Client: The target is an MPN domain-containing protein from Pseudomonadota: MSMREMPAEYSAPVRKRSKKYLEEEKIVNQALSILRTRLRKGGKESLTNPCAAINVVKLALAEEEKEVFGVLFLDTRHRLISFERLFTGTVDGASVYPREVVKRALKLNAAAVIFAHNHPSGVPKPSDADERITERLQAALTMVDVRVLDHVIVGGLSHASFAQMGLI

The starting design is a nanobody: QVQLQESGGGLVQAGGSLRLSCAASGRNFSGLALAWFRQTPGKEREFVAAIFDDEGDTLYADSVKGRLTISRGNAKNTVSLQMNVLKPDDTAVYYCAAFGNSRGKPSQYWGQGTQVTVSS

Here is the predicted structure of the unmutated complex.
């Protein structure tokens, strides 16, 4: 649910949506709910398994038209506490703030995180800026004993994992 | 190697002020997140305040908001903690720490600590 805070008099235009479109949205939301439940209960798929985390990130971010930076917050057993979209816009030092990620991790009593963002271009290759912000976030989270397990970038149906590339 | 040394601790009356300082040797603080922690005997070390990289964003524990201020020194070889309106509950050993990343590996550096004692 993503209604942003807006002036009381402003309402973004909403085009009418077909019954088919609404049914498809329900299916996507049901899939996300199932994956989140499995990840929270520590079911047969753990978030230390890259496939499970990638599937959550792909379903959550694949259709975003702007860059969105999100965080999967995990407990000591790597079960999902929450997935939160924290920043919107170009992912760089001016738009992603380590202070805010640290604050949220502390509030949620997280033990580990997985970072996620999308490239609307459809190309999931990490940029130099992506690498730099990941390093800054990792240093900041070490301060509060929160381990960064991965950073996953989604480009359409493709993805890149920092852990799989040896960047973490 | 980075070595950190705290200074400025001591005995102060409740309501008083102290300024702690931490200096690095071996390298400056450029590119590091800096923090102060404190510890009383028999308890786990507690986060107090942080200042992130050279842009100066700060974060404070709720117990110290509005009373303690972290800042970087002009030459970026030091970090300070201005402590105002001190309470007996602020009595602890205060540690300076620096956190970085080297080629994807996190690093951390700690000082030896300085005692702050707030009386009555």
């Amino acid at each position: 649910m993503s209604m942003r805070e807006m002036p009381a008099e402003y309402s973004a235009p909403v085009r009418k949506r077909s019954k088919k479109y609404l049914e498809e949205e329900k299916i996507v939301n049901q899939a996300l709910s199932i994956l989140r439940t499995r990840l929270r209960k520590g079911g047969k798929e753990s978030l230390t398994n890259p496939c499970a985390a990638i599937n959550v990130v792909k379903l959550a971010l694949a259709e975003e038209e702007k860059e969105v930076f999100g965080v999967l917050f995990l407990d000591t057993r790597h079960r999902l506490i929450s997935f939160e979209r924290l920043f919107t816009g170009t992912v760089d030092g001016a738009s992603v703030y380590p202070r805010e990620v640290v604050k949220r991790a502390l509030k949620l009593n997280a033990a580990a995180v997985i970072f996620a963002h999308n490239h609307p271009s459809g190309v999931p290759k990490p940029s130099d800026a992506d690498e730099r912000i990941t390093e800054r976030l990792q240093a900041a989270l070490t301060m509060v004993d929160v381990r960064v397990l991965d950073h996953v970038i989604v480009g359409g149906l493709s993805h890149a994992s920092f852990a799989q590339m040896g960047l973490i | 190697q980075v070595q950190l040394q705290e200074s400025g601790g001591g005995l102060v009356q409740a309501g008083g002020s102290l300024r702690l300082s931490c200096a690095a040797s071996g390298r400056n603080f450029s590119g590091l997140a800096l923090a102060w922690f404190r510890q009383t005997p028999g308890k786990e070390r507690e986060f107090v305040a942080a200042i992130f990289d050279d842009e100066g964003d700060t974060l404070y524990a709720d117990s110290v908001k509005g009373r303690l201020t972290i800042s970087r020194g002009n030459a970026k070889n030091t970090v300070s903690l201005q402590m105002n309106v001190l309470k007996p509950d602020d009595t602890a050993v205060y540690y300076c720490a620096a956190f970085g990343n080297s080629r994807g590996k996190p690093s951390q550096y700690w000082g030896q600590g300085t005692q702050v004692t707030v009386s009555s």

How does it sit on the target?

Consultant: The structures and binding changes all come from a computational model, not from measurement. Numbering is sequential along each chain, with no antibody scheme.

In the binder's CDR2, F52 lies against target P98, R99, V102, A140 and M143, all in helices. D53 forms a salt bridge with target R136, D57 meets target R99, and L59 meets target R99 and K103. Binder A50 and framework F37 touch target M143. In CDR3, F99 rests on target T142 and M143, P106 touches target T142, and N101 contacts target E135 and hydrogen-bonds to target Q138.

Client: The first trial changes the binder by A33I, E55F and F99L. What happens to binding?

Consultant: Decline, and a large one is predicted. A33 and E55 have no stable contacts to lose, while F99L removes the ring covering target T142 and M143. The variant has no reliable placement, so added bulk and the lost ring are both possible causes.

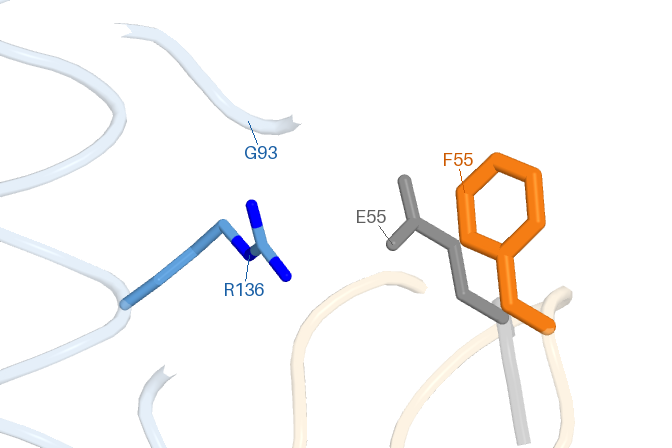
E55F is overlaid on the working design near target G93 and R136, with the old side chain gray, the new one orange and target residues blue. Throughout, dashed lines are the polar contacts of just the one model drawn; only those that persist from model to model count as bonds in the text.

Client: Do F52S, L59F and N101S make it a weaker binder?

Consultant: Yes, far weaker in the prediction, with no clear pose. Serine probably cannot fill F52's broad, largely hydrophobic footprint. However, N101S also shortens the partner of target Q138, and L59F adds bulk beside target R99 and K103.

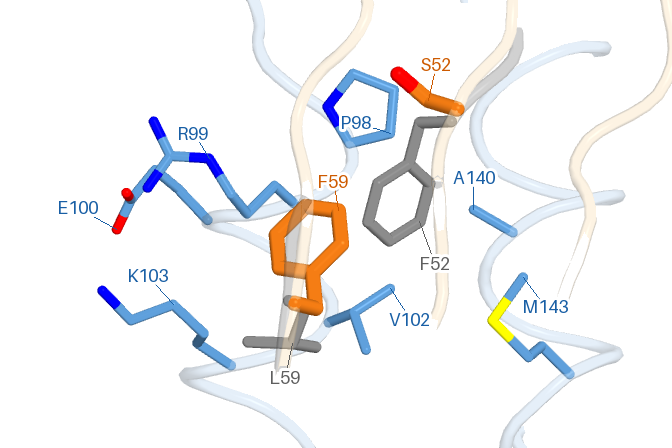
L59F and F52S are overlaid near target P98, R99, E100, V102, K103, A140 and M143.

Client: F52I, D57P and F99Y would impair recognition of the target. True?

Consultant: True, predicted recognition is badly impaired. Isoleucine removes F52's flat ring, proline constrains the backbone beside target R99, and tyrosine adds a hydroxyl near target T142 and M143. No dependable pose shows which matters.

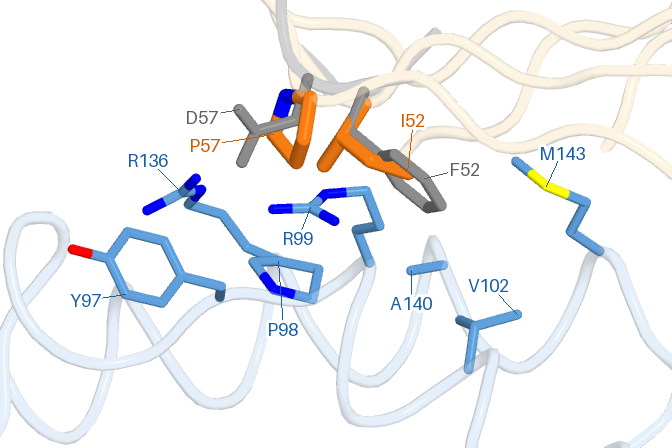
F52I and D57P are overlaid near target Y97, P98, R99, V102, R136, A140 and M143.

Client: Do A33G, D53K and E55D hurt binding?

Consultant: Yes, they hurt predicted binding greatly, and the new contacts are uncertain. D53K replaces the salt bridge to target R136 with a pairing of like charges. That is a plausible cause, since A33 and E55 make no steady contact, but it is not isolated.

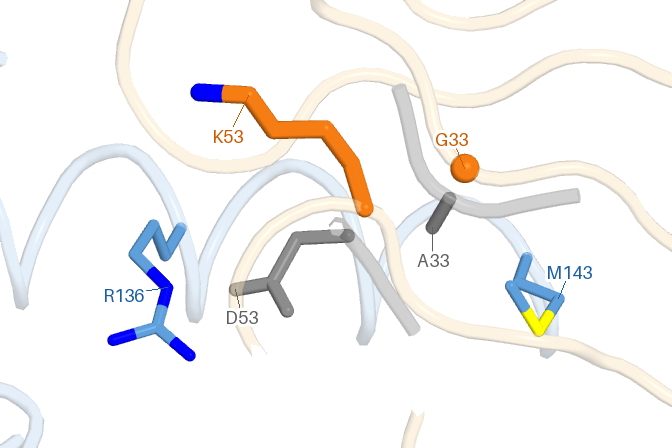
D53K and A33G are overlaid near target R136 and M143.

Client: With E55P, T58S and G100I, is binding tighter or looser than the working design's?

Consultant: Much looser, as modelled, with no settled pose. Beforehand, T58 only grazes target R99, G100 grazes target A139, and E55 has no steady partner. These contacts do not explain the loss, though altered loop shape might.

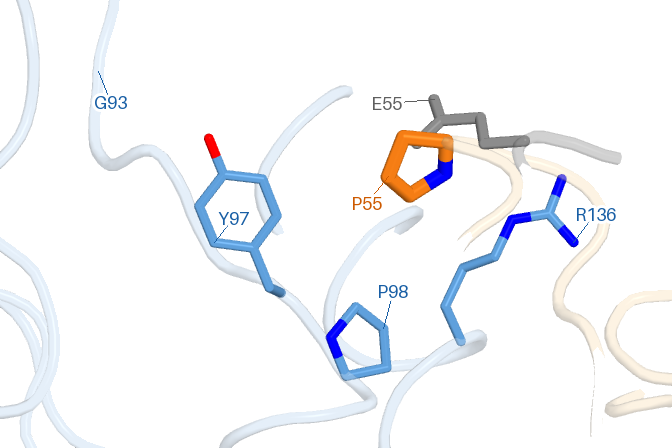
E55P is shown with target G93, Y97, P98 and R136.

Client: What is the verdict on T58W with F99H?

Consultant: Decline, predicted to be steep. Tryptophan adds bulk at a marginal contact with target R99, and histidine offers target T142 and M143 a smaller, more polar ring. Either could be responsible, and the variant cannot be placed reliably.

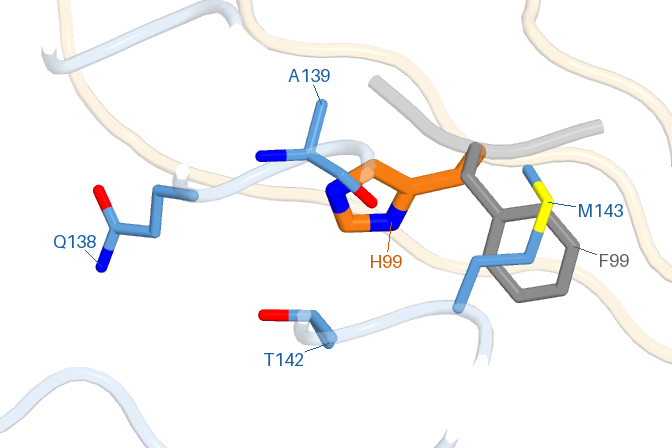
F99H is shown with target Q138, A139, T142 and M143.

Client: Do F99H, G100S and Q108S weaken the binder?

Consultant: Yes, it is computed to be far weaker, again without a trustworthy pose. G100 and Q108 only brush target A139 and T142, respectively. Losing F99's hydrophobic packing is the likelier explanation, though unproven.

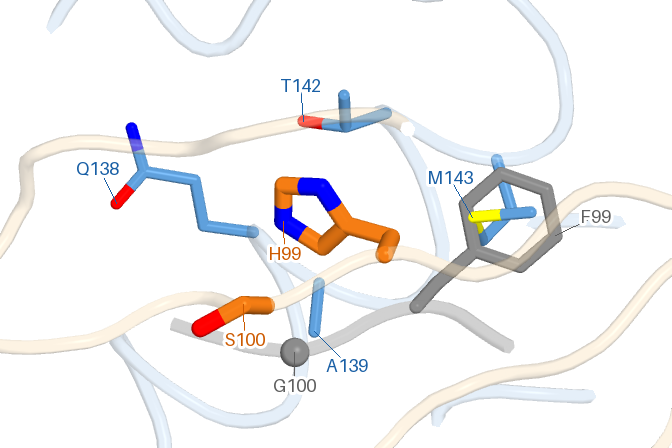
F99H and G100S are shown with target Q138, A139, T142 and M143.

Client: L59Y with F99L would impair recognition. True?

Consultant: True, severe impairment is predicted, and no clear pose emerges. Tyrosine may crowd target R99 and K103, where L59 sits, while leucine may cover target T142 and M143 less well than F99 does.

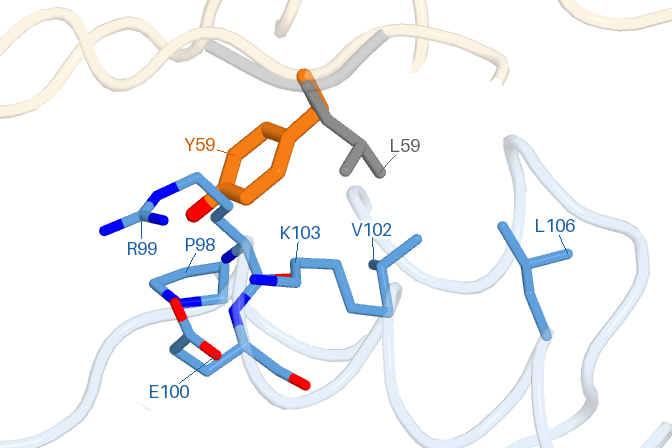
L59Y is overlaid near target P98, R99, E100, V102, K103 and L106.

Client: Do F52Y and G100S hurt binding?

Consultant: Yes, modelled binding suffers heavily, leaving the pose unresolved. Tyrosine keeps the ring, but its hydroxyl may fit poorly among target P98, V102, A140 and M143. Serine could also restrict the loop where G100 skims target A139.

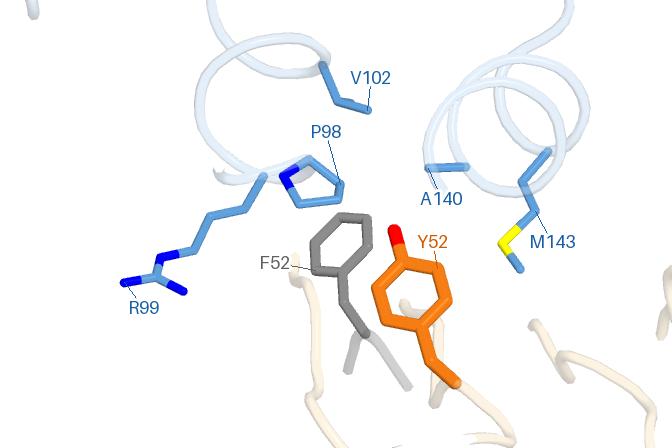
F52Y is shown with target P98, R99, V102, A140 and M143.

Client: Do A33V and G56D make binding tighter or looser?

Consultant: Tighter, by prediction, and this becomes the working design. Where A33 has no steady contact, V33 reaches target A140. Position 56 has no stable partner before or after. The added hydrophobic contact probably helps, although the two changes are not separated.

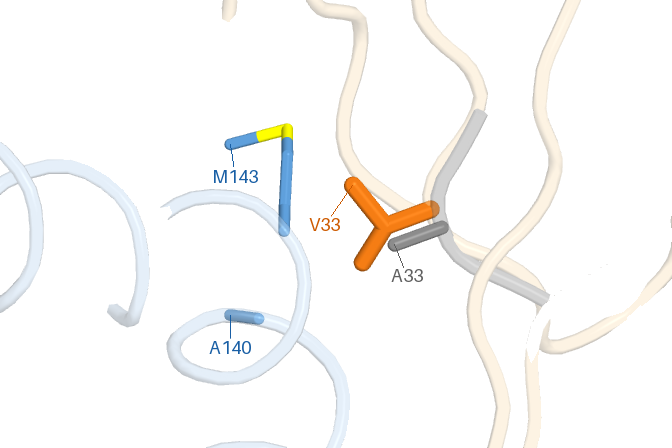
A33V is shown with target A140 and M143.

Client: What comes of adding A50P, F99L and G100A?

Consultant: Decline, a large predicted one, with no dependable pose. A50 and F99 both touch target M143, so packing there may suffer twice. Gaining proline and losing the glycine near target A139 could also strain the backbone.

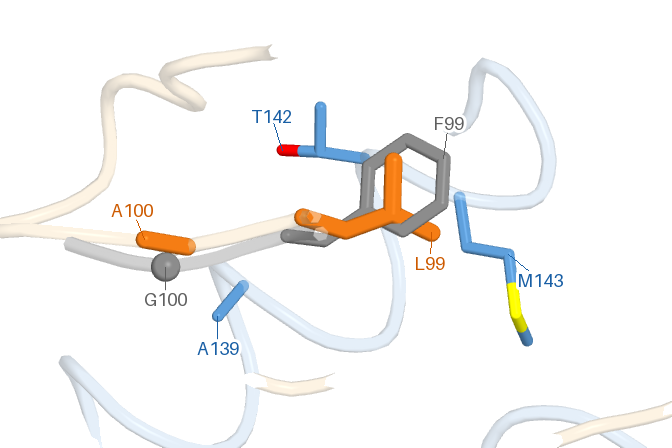
F99L and G100A are overlaid near target A139, T142 and M143.

Client: Do D57Q and L59Q make a weaker binder?

Consultant: Yes, it is predicted to be weaker. In the working design, D57 forms a salt bridge with target R99; neutral Q57 keeps the packing but loses the bridge. L59 rests on target K103, whereas Q59 only grazes target R99 and K103. Binder F47 also loses contact with target M143. Both charge pairing and packing likely count.

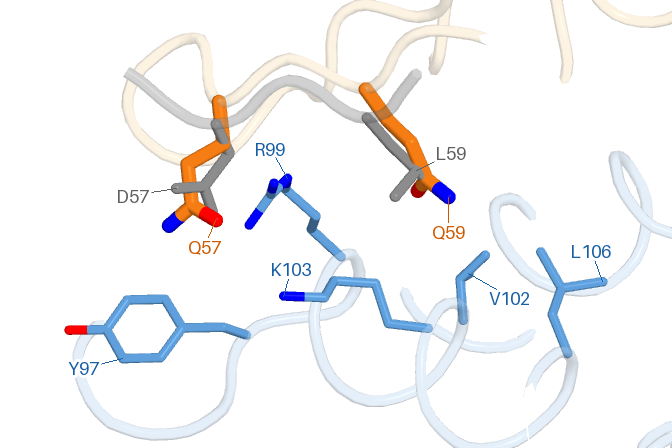
L59Q and D57Q are shown with target Y97, R99, V102, K103 and L106.

Client: L59I with G104P would impair recognition. True?

Consultant: True, predicted recognition falls sharply. I59 adds target R99 and V102 to the K103 contact, while position 104 stays marginal. Binder N101 gains packing and a backbone hydrogen bond at target R136, and binder R103 gains a salt bridge to target E131. But V33 leaves target A140, and F52 leaves target V102 and M143. Those hydrophobic losses seem to outweigh the gains.

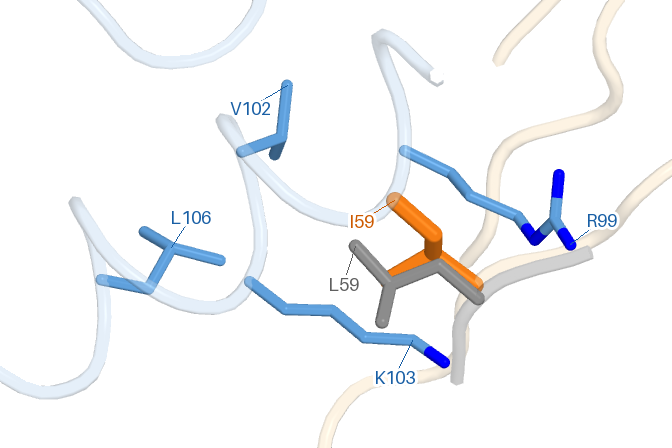
L59I is shown with target R99, V102, K103 and L106.

Client: Do A35I and F52L hurt binding?

Consultant: Yes, the expected loss is large, and the placement is uncertain. A35 already touches target M143, so isoleucine may overfill that space. Leucine is hydrophobic but may not reproduce F52's broad contact.

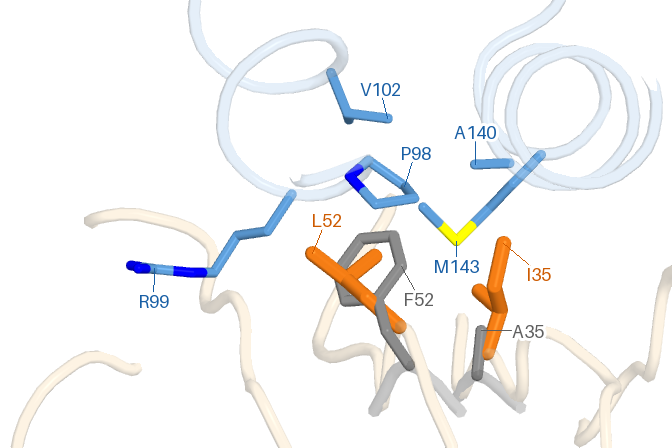
F52L and A35I are overlaid near target P98, R99, V102, A140 and M143.

Client: With L32M, G100I and N101T, is binding tighter or looser?

Consultant: Tighter in the model, so these changes are kept. T101 still touches target E135, packs against target Q138, and trades N101's hydrogen bond to Q138 for one to target A139's backbone. V33 gains contact with target A139, while P106 loses target Q138. Position 32 still has no steady partner, and I100, like glycine, only brushes target A139. Threonine may drive the gain, but no variant isolates it. G100I also appears in an earlier losing trial, so it is evidently tolerable in some settings.

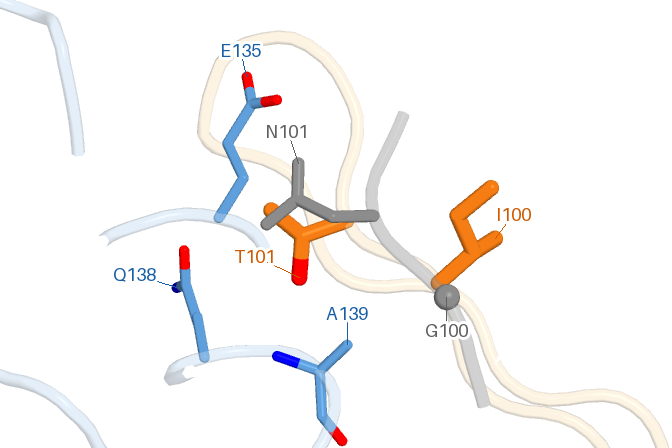
N101T and G100I are shown with target E135, Q138 and A139.

Client: Which design is best overall?

Consultant: The one carrying L32M, A33V, G56D, G100I and N101T: QVQLQESGGGLVQAGGSLRLSCAASGRNFSGMVLAWFRQTPGKEREFVAAIFDDEDDTLYADSVKGRLTISRGNAKNTVSLQMNVLKPDDTAVYYCAAFITSRGKPSQYWGQGTQVTVSS

It is predicted to bind far better than the start, with a confidently modelled interface.

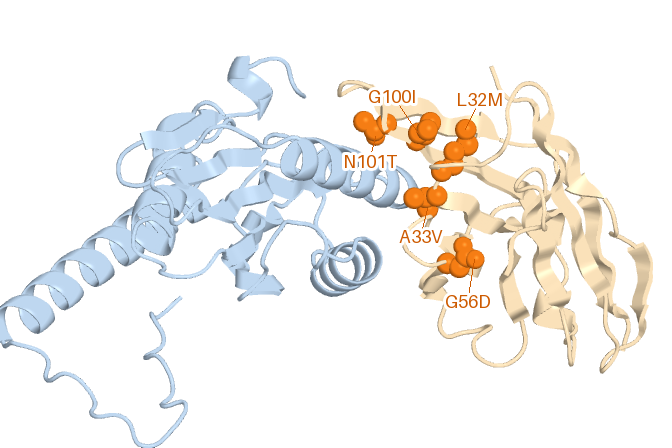
The final complex shows the target in pale blue, the binder in pale orange and the changed side chains as orange spheres.

Client: What does this target want from a binder?

Consultant: The predictions favor close hydrophobic packing around target M143: phenylalanines at binder positions 37, 47, 52 and 99, small alanines at 35 and 50, and valine at 33 against target A139 and A140.

Around that core, they favor acids facing the target's arginines. Binder D57 pairs with R99, and in the final design D54 pairs with R136, a role D53 holds at the start. Binder L59 covers target K103, T101 bonds to target A139's backbone, and binder R103's backbone bonds to target E135.

They argue against removing those acids or gaining peripheral contacts at the core's expense. Every trial replacing F52 or F99 fares far worse, even with similar side chains. Those changes always come with others, but the predictions favor keeping both rings.